# Fitting a minibinder to an aminotransferase surface

The binder covers a patch of strands and loops on L-lysine-8-amino-7-oxononanoate aminotransferase, a biotin-synthesis enzyme from Pseudomonadota. Leucine, isoleucine and methionine side chains lie here among charged ones, and the 69-residue binder meets them with its second and third helices.

Target sequence: MISKPQADGAIFTHGFTYSGHPVSCAAGLKNIEIMERENLCEHVEDVGDYFERRLHELEELEIVGDVRGRKFMMCLENVADKTTKELIAPEAKVGNRIADECQQRGLIVRPLAHMNILSPTLILNRDHVDFVVATLRESIEATTASLKADGYLPR

Starting binder: NRVDDAADVERMLRETLARLELRAAQGDRRAANYANAVRELMADWDSGDPFDQEFVRIIIPVFYNEFVN

The two are predicted to dock like this:
């Protein structure tokens, strides 16, 4: 379950859309369905661009060596040294540590070896993006501290 | 570019892993970690769980384009 962001109802309401129109009010008419679908596509692209921009801000963090992807298919690549791209020891399980910290804060992200994958199904609006980025920042900072404490990164 | 054909998924997994293992054997330490990621994707695919398989269908073309193409 995602933790409560500032707009507490937005993440948990089934009828909420980026355009502000509830999808559950779907009309039976073909023309109305087409118009609503086109507006949703434009909104999803806009939110995807926002997510991409905000996620790149995480590159300032010590262990975030690269942020790759487009819109809702994004990847964080975690490294020991951002200049050399030296990787953190696989035994440290950095991707899993970040996922666990995110889960404690109400965010589900998928680890993949030393990386974290962010899927399109996590994000519906800009408030969700803001929550995801803030949560990732805190989780990566906590993970960085634990990696240093465990001897996987220099103090 | 989700991959619909299961045979294509399996081929992309095998080809990507083979290319990364070759690069790792030549001293590319980053390729060794990416090979681990592909092995995790193979385990997800082999689990038979539809949610895990859907994840693999979405991710494997990205790895394939990056490391094979």
């Amino acid at each position: 379950m995602i933790s409560k962001p500032q707009a507490d109802g937005a993440i948990f309401t089934h009828g909420f859309t980026y355009s502000g129109h509830p999808v559950s009010c779907a009309a039976g008419l073909k023309n109305i369905e087409i118009m609503e679908r086109e507006n949703l596509c434009e909104h999803v692209e806009d939110v995807g661009d926002y997510f991409e921009r905000r996620l790149h801000e995480l590159e300032e963090l010590e262990i975030v060596g690269d942020v790759r992807g487009r819109k809702f298919m994004m990847c964080l690549e975690n490294v020991a040294d951002k200049t050399t791209k030296e990787l953190i020891a696989p035994e440290a399980k950095v991707g899993n540590r970040i996922a666990d910290e995110c889960q404690q804060r109400g965010l589900i992200v998928r680890p993949l070896a030393h990386m974290n994958i962010l899927s399109p199904t996590l994000i519906l609006n800009r408030d969700h993006v803001d929550f995801v980025v803030a949560t990732l920042r805190e989780s990566i900072e906590a993970t960085t501290a634990s990696l240093k404490a465990d001897g996987y990164l220099p103090r | 570019n989700r991959v619909d054909d299961a045979a294509d998924v399996e081929r992309m997994l095998r080809e990507t892993l083979a290319r990364l293992e070759l690069r790792a054997a030549q001293g590319d330490r980053r390729a060794a970690n990416y090979a681990n990621a592909v092995r995790e994707l193979m385990a997800d695919w082999d689990s038979g769980d539809p949610f895990d398989q859907e994840f693999v269908r979405i991710i494997i073309p990205v790895f394939y384009n990056e490391f094979v193409n």

Structures and outcomes alike come from computer prediction, and nothing is measured in a laboratory. Every mutation is in the binder, and each mutant is made from and compared with the reference, the best design so far.

## 1. Positions 30, 34 and 55

What happens when Arg30 to Asp, Tyr34 to Lys and Phe55 to Leu come together?

Predicted affinity falls sharply. In the reference, Arg30 forms a salt bridge with target Glu77 and Tyr34 hydrogen-bonds to it, while Phe55 rests against target Arg110 and Ile117. The mutant cannot be placed reliably, so its contacts are unknown. Aspartate may repel Glu77, but losing either aromatic ring could also matter.

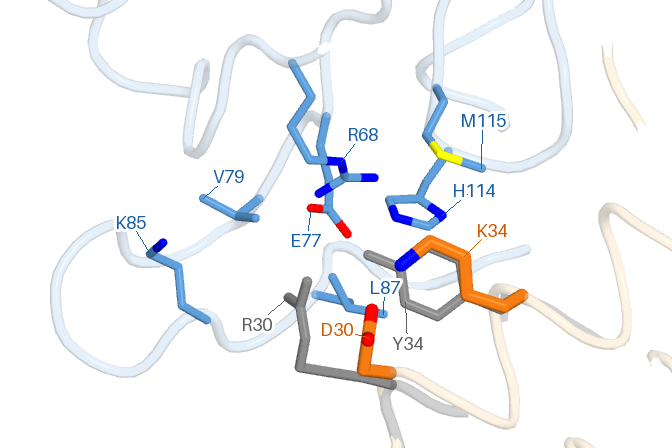
Tyr34 to Lys and Arg30 to Asp are overlaid on the reference pose, old side chains gray and new orange, with target residues including Glu77, Lys85 and His114 in blue. Only one of the repeated predictions is pictured each time, with dashes for its possible hydrogen bonds; a bond that most other predictions lack is treated as absent in the text.

## 2. Position 37

How does Ala37 to Ile affect binding?

This mutant is predicted to bind far more weakly. Ala37, in helix 2, sets its methyl group against target Leu112. No dependable complex emerges with isoleucine, whose branched side chain probably needs more room than this spot offers.

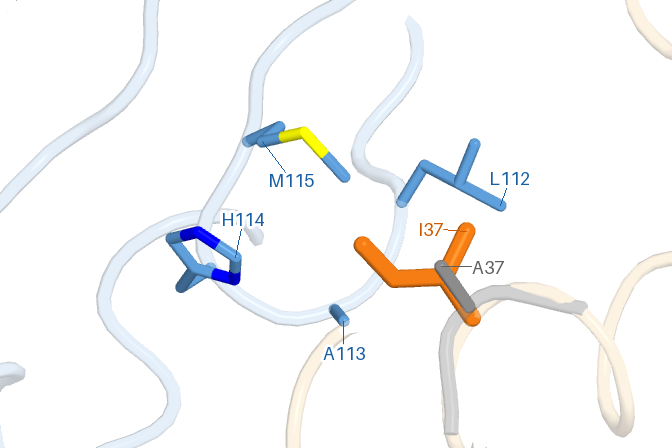
Ala37 to Ile is drawn on the reference pose with target Leu112, Ala113, His114 and Met115.

## 3. Position 40

What follows from Glu40 to Arg?

The mutation is predicted to impair binding severely. Glu40, in helix 2, touches target Leu112 and hydrogen-bonds to the backbone of target Ala113. The mutant's placement is uncertain, but an arginine side chain cannot accept a hydrogen bond as a carboxylate does, which may explain the loss.

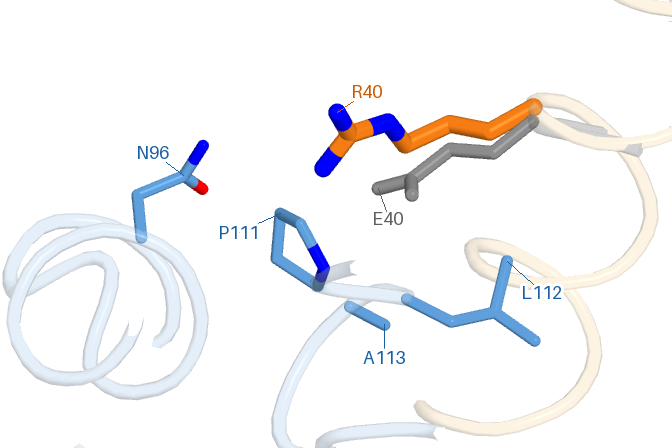
Glu40 to Arg appears on the reference pose beside target Pro111, Leu112 and Ala113.

## 4. Position 37

Does Ala37 to Gln raise or lower predicted affinity?

Predicted affinity falls steeply. Alanine's contact with target Leu112 gives way to an unresolved arrangement. Glutamine is polar and flexible where isoleucine is nonpolar and branched, so their shared outcome points to size.

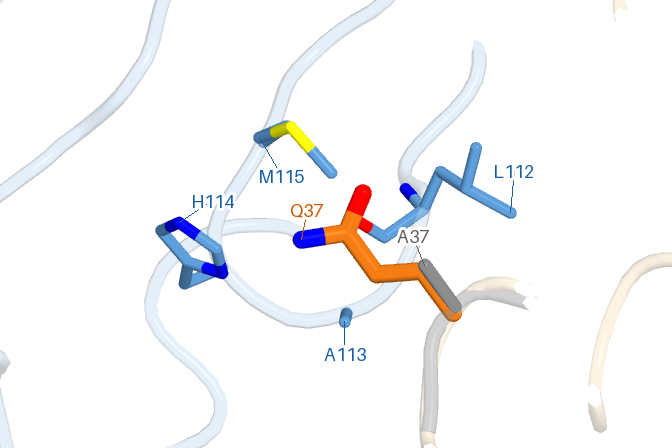
Ala37 to Gln is overlaid on the reference pose near target Leu112 through Met115.

## 5. Position 30

What does Arg30 to Tyr do?

It gives a poorer predicted binder. Besides pairing with target Glu77, Arg30 reaches from helix 2 to hydrogen-bond with the backbone of target Lys85 and lie against target Leu87. The mutant has no trustworthy pose. Tyrosine might supply nonpolar contact, but it lacks the positive charge that seems to suit this position.

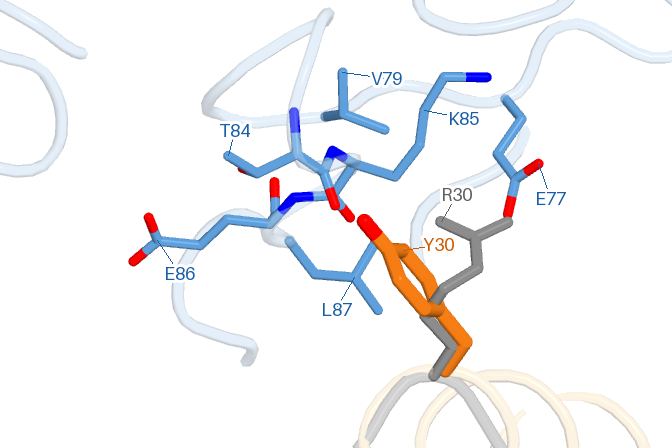
Arg30 to Tyr is shown on the reference pose with target Glu77, Lys85 and Leu87.

## 6. Positions 29, 36 and 41

How do Arg29 to Lys, Asn36 to Gln and Leu41 to Met fare together?

The mutant is predicted to bind more tightly and becomes the reference. All three positions lie in helix 2. Asn36 only grazes target Ala113, whereas the longer Gln36 settles against it. Met41 keeps leucine's contact with target Leu112, and neither residue at 29 engages the target steadily.

Elsewhere, Phe55 gains contact with target Leu112 as Glu40 loses it, and Arg30 no longer sits near the like charge of target Arg68. Better packing and less repulsion are plausible reasons, though no single mutation can take the credit.

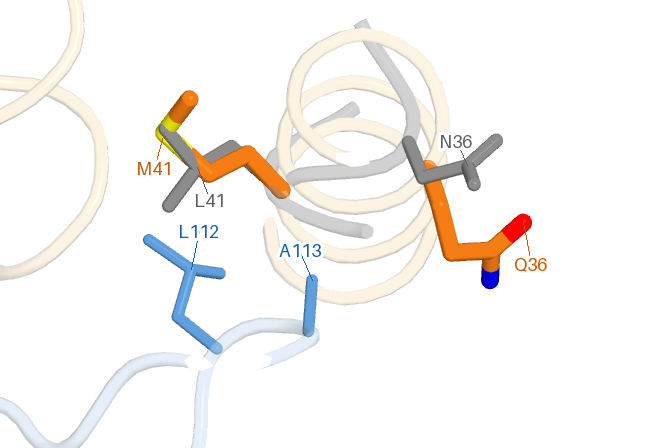
Leu41 to Met and Asn36 to Gln are shown with target Leu112 and Ala113.

## 7. Positions 30, 33 and 37

What comes of Arg30 to Asp, Asn33 to Glu and Ala37 to Met?

The result is a much poorer predicted binder. In the reference, Arg30 pairs with target Glu77, Asn33 leans on target Leu87, and Ala37 meets target Leu112. The new contacts cannot be read with confidence. Charge reversal at 30 and bulk at 37 are both likely culprits.

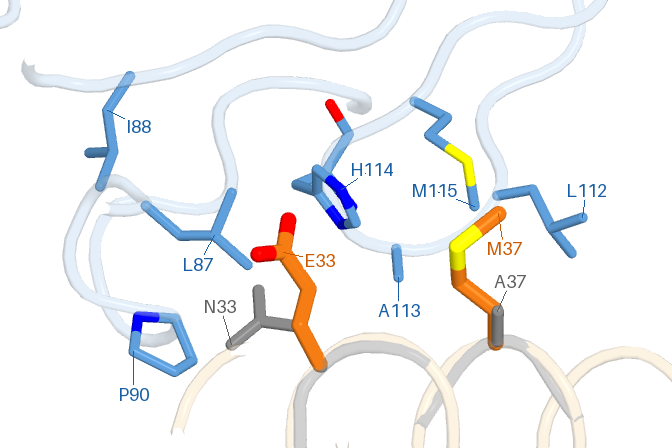
Asn33 to Glu and Ala37 to Met are laid on the reference pose near target Leu87, Leu112 and His114.

## 8. Positions 33, 37 and 41

What is the effect of Asn33 to Asp, Ala37 to Met and Met41 to Leu?

Together they are predicted to impair binding greatly. Asn33 contacts target Leu87, and Ala37 and Met41 contact target Leu112, but the mutant finds no convincing position. Since leucine at 41 is tolerated in the starting design, suspicion falls more on crowding at 37 or the new charge at 33.

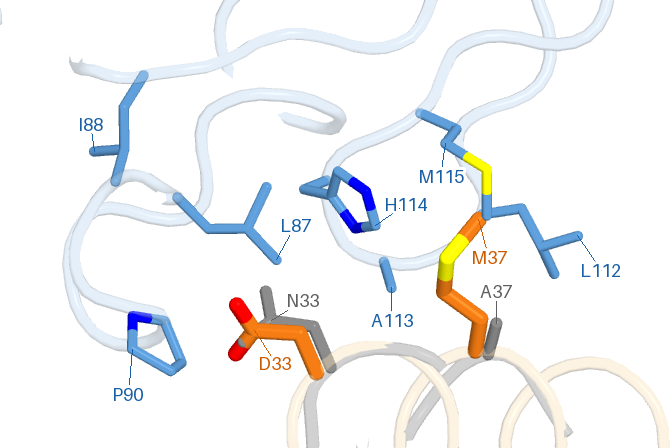
Ala37 to Met and Asn33 to Asp appear on the reference pose with target Leu87, Leu112 and His114.

## 9. Position 40

How does Glu40 to Leu compare with the reference?

It is predicted to bind much more weakly. Leucine's side chain cannot reproduce the hydrogen bond from Glu40 to the backbone of target Ala113, and the complex is left uncertain. With arginine also faring badly, the position appears to need a hydrogen-bond acceptor.

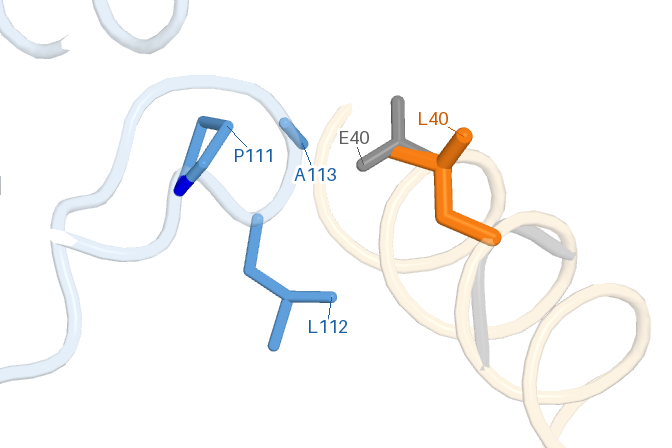
Glu40 to Leu is drawn on the reference pose with target Pro111, Leu112 and Ala113.

## 10. Positions 37, 44 and 58

Where do Ala37 to Ile, Asp44 to Gln and Ile58 to Val take predicted affinity?

Predicted affinity falls a long way. The original residues meet target Leu112, Arg110 and Met73 respectively, while the mutant's contacts are undetermined. Isoleucine at 37 causes a large loss alone, so little can be inferred about the other mutations.

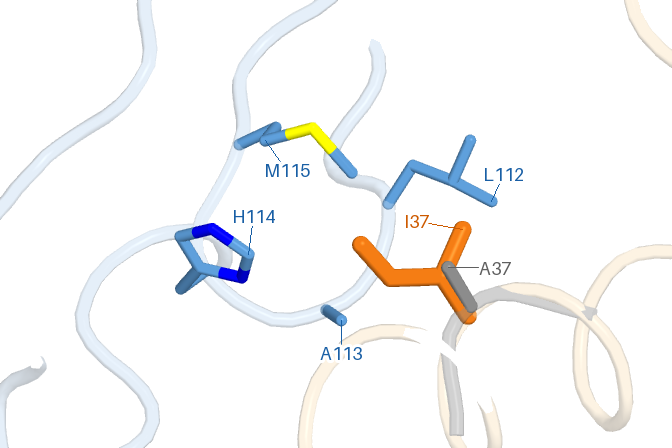
Ala37 to Ile is placed on the reference pose beside target Leu112 through Met115.

## 11. Position 58

What does Ile58 to Val do alone?

Predicted affinity is about unchanged, and the reference keeps isoleucine. Both side chains reach target Met73 from helix 3, suggesting that this nonpolar contact can spare a carbon.

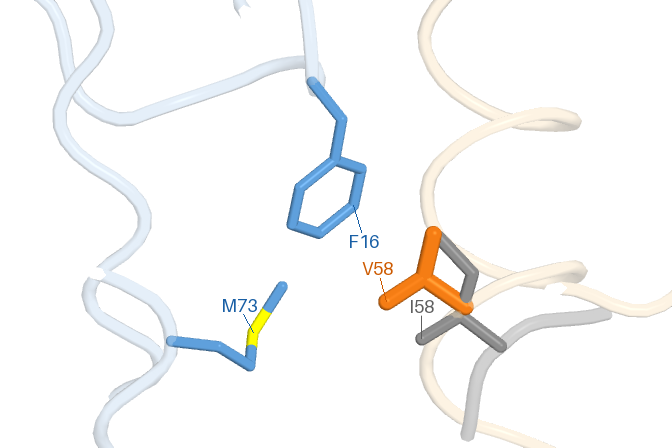
Ile58 to Val is shown with target Phe16 and Met73.

## 12. Position 52

How does the design respond to Asp52 to Tyr?

It becomes a far poorer predicted binder. Asp52 in helix 3 forms a salt bridge with target Arg110, as does Asp44 in helix 2. The mutant yields no reliable structure of the complex, but a bulky, neutral ring presumably disrupts this charge pairing.

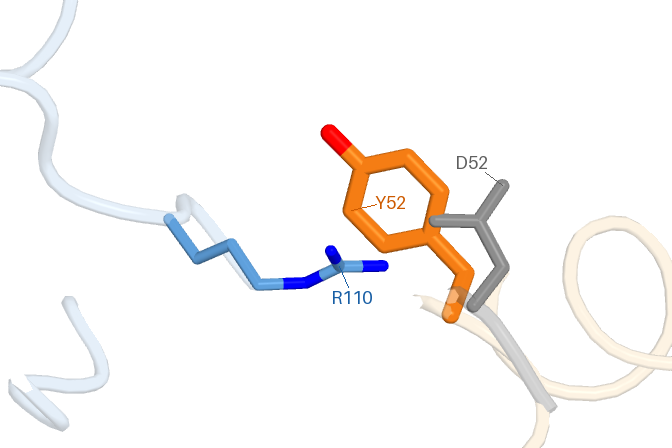
Asp52 to Tyr is overlaid on the reference pose next to target Arg110.

## 13. Positions 30, 34 and 40

What results from Arg30 to Gln, Tyr34 to Lys and Glu40 to Leu?

Predicted affinity drops heavily. In the reference, Arg30 and Tyr34 hold target Glu77, Tyr34 also lies against target His114 and Met115, and Glu40 bonds to the target backbone. Where the replacements sit is unclear. Leucine at 40 could account for the loss by itself, leaving the cost of the others unknown.

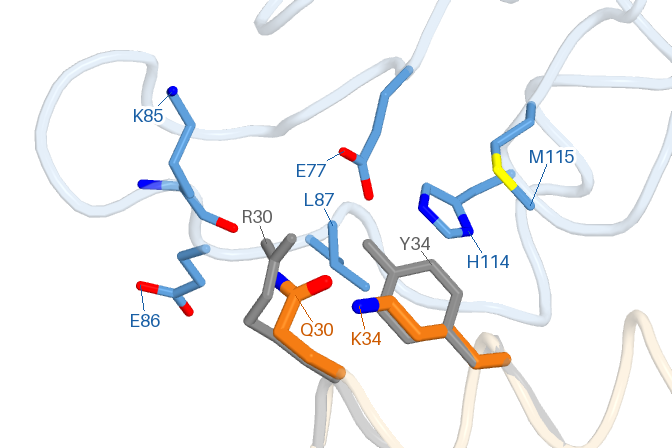
Arg30 to Gln and Tyr34 to Lys appear on the reference pose with target Glu77, Leu87, His114 and Met115.

## 14. Position 33

Does Asn33 to Ala help or hinder?

It is predicted to improve binding and is carried into the reference. Asn33 presses against target Leu87, whereas alanine only brushes target Leu87, Ala113 and His114. These light contacts do not explain the gain. Alanine may stabilize helix 2 or avoid the cost of placing a polar amide against leucine.

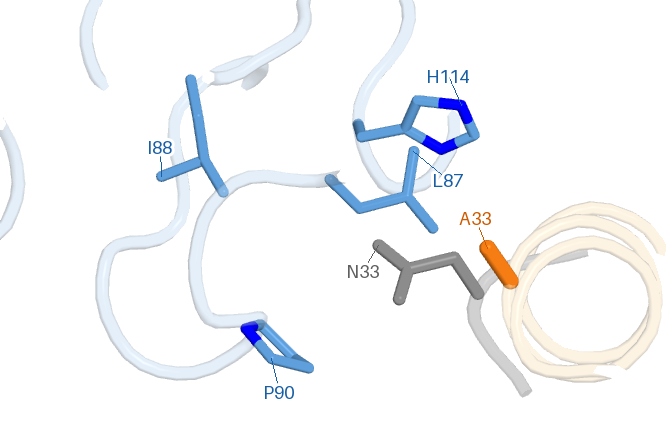
Asn33 to Ala is shown with target Leu87, Ile88, Pro90 and His114.

## 15. Position 41

What changes with Met41 to Val?

The mutant is predicted to bind more weakly, so methionine stays. Valine still touches target Leu112, and Glu40 regains contact with that residue, so the contacts offer no clear reason. A short, beta-branched side chain may fill the space less well and suit the helix less.

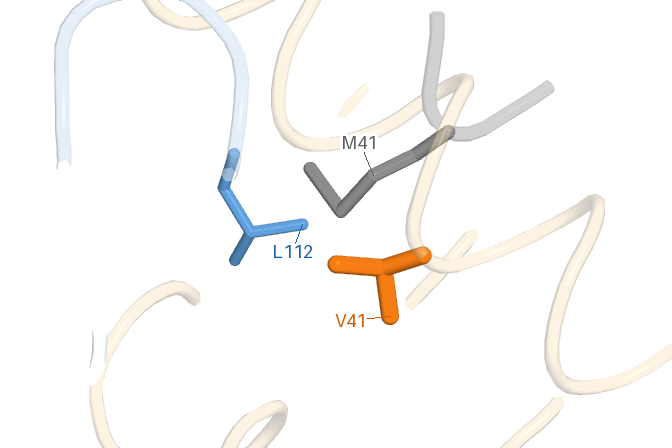
Met41 to Val is drawn beside target Leu112.

## 16. Position 55

How does Phe55 to Trp fare?

Predicted affinity falls sharply. From helix 3, phenylalanine lies against target Arg110, Leu112 and Ile117. Tryptophan retains Arg110 and Ile117 but loses Leu112, suggesting that the larger ring cannot seat itself in the same way.

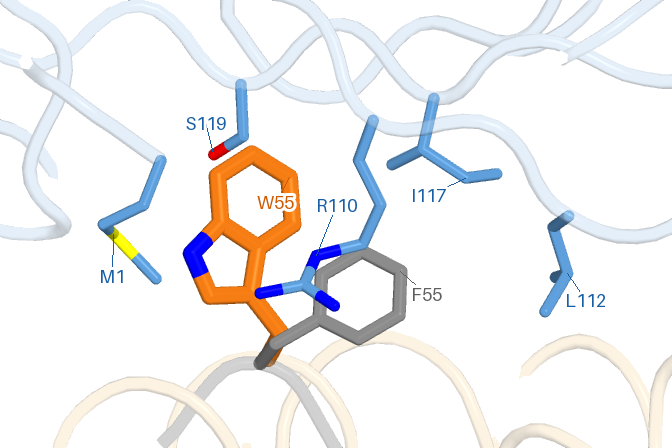
Phe55 to Trp is shown among target Arg110, Leu112, Ile117 and Ser119.

## 17. Positions 44, 58 and 63

What do Asp44 to Phe, Ile58 to Arg and Phe63 to Arg do in combination?

They are predicted to impair binding severely. Asp44 pairs with target Arg110, while Ile58 and Phe63 cover target Met73 and Leu112 respectively. No credible pose shows the new contacts. Removing a salt bridge and putting charges against nonpolar residues could each be costly.

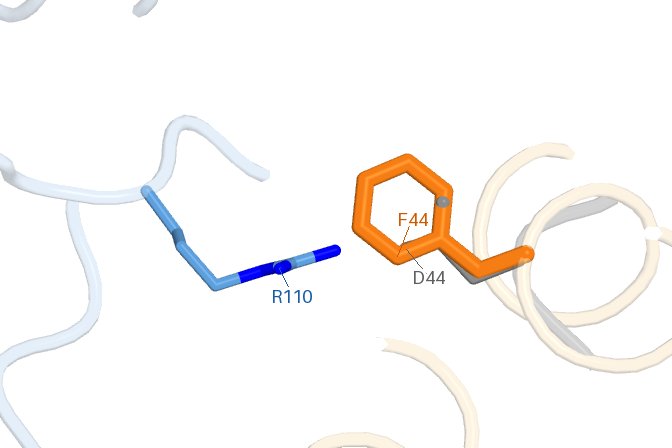
Asp44 to Phe is laid on the reference pose beside target Arg110.

## 18. Position 51

What is the effect of Phe51 to Glu?

The mutant is a better predicted binder and becomes the reference. Neither residue at this helix 3 position contacts the target consistently, so contacts leave the gain unexplained. Glutamate may suit an exposed site better, or add long-range attraction to target Arg110.

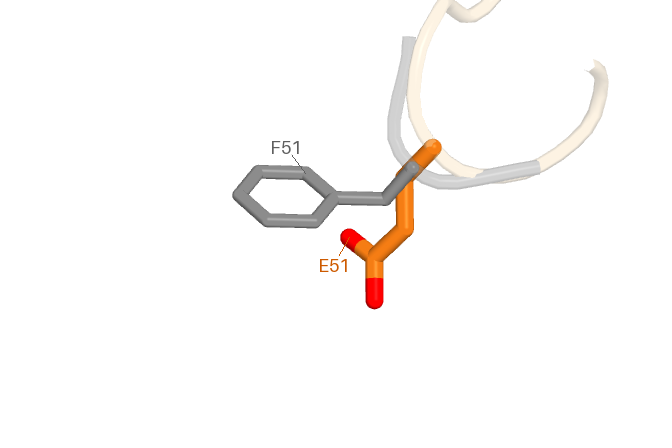
Phe51 to Glu is shown with no target residue near enough to draw.

## The resulting design and what the target favors

Mutant 18 is the best design overall. It carries Arg29 to Lys, Asn33 to Ala, Asn36 to Gln, Leu41 to Met and Phe51 to Glu, has a confidently modelled interface, and is predicted to bind far more tightly than the start.

Final binder: NRVDDAADVERMLRETLARLELRAAQGDKRAAAYAQAVREMMADWDSGDPEDQEFVRIIIPVFYNEFVN

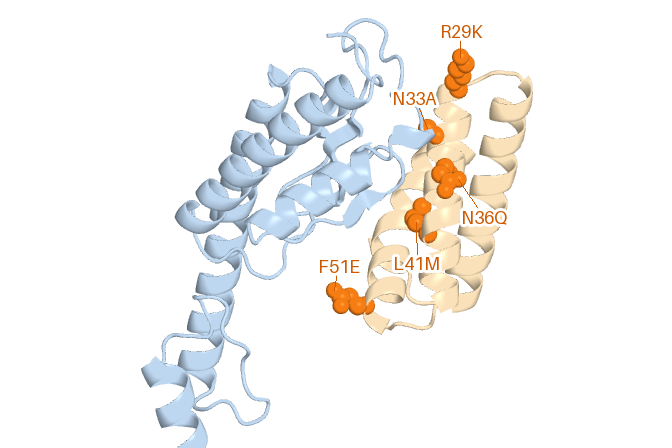
The final complex has the target in pale blue and the binder in pale orange, with side chains that differ from the start as orange spheres.

The predictions favor a closely fitted nonpolar center around target Leu112, made of a small Ala37, a long Met41, and phenylalanines at 55 and 63. Ile58 and Ile59 cover target Met73, and valine serves about as well at 58.

Around this center they favor matched polar partners: positive Arg30 and hydrogen-bonding Tyr34 for target Glu77, an acceptor such as Glu40 for the backbone of target Ala113, and acidic Asp44 and Asp52 for target Arg110. The roles of Tyr34, Asp44, Ile59 and Phe63 rest mainly on modelled contacts, since none is mutated alone. Alanine at 33 and glutamate at 51 each improve predicted binding, while Gln36 is supported only as part of a group.

The predictions disfavor enlarging 37, removing the charge at 30 or 52, putting arginine or leucine at 40, shortening 41 to valine, and expanding 55 to tryptophan.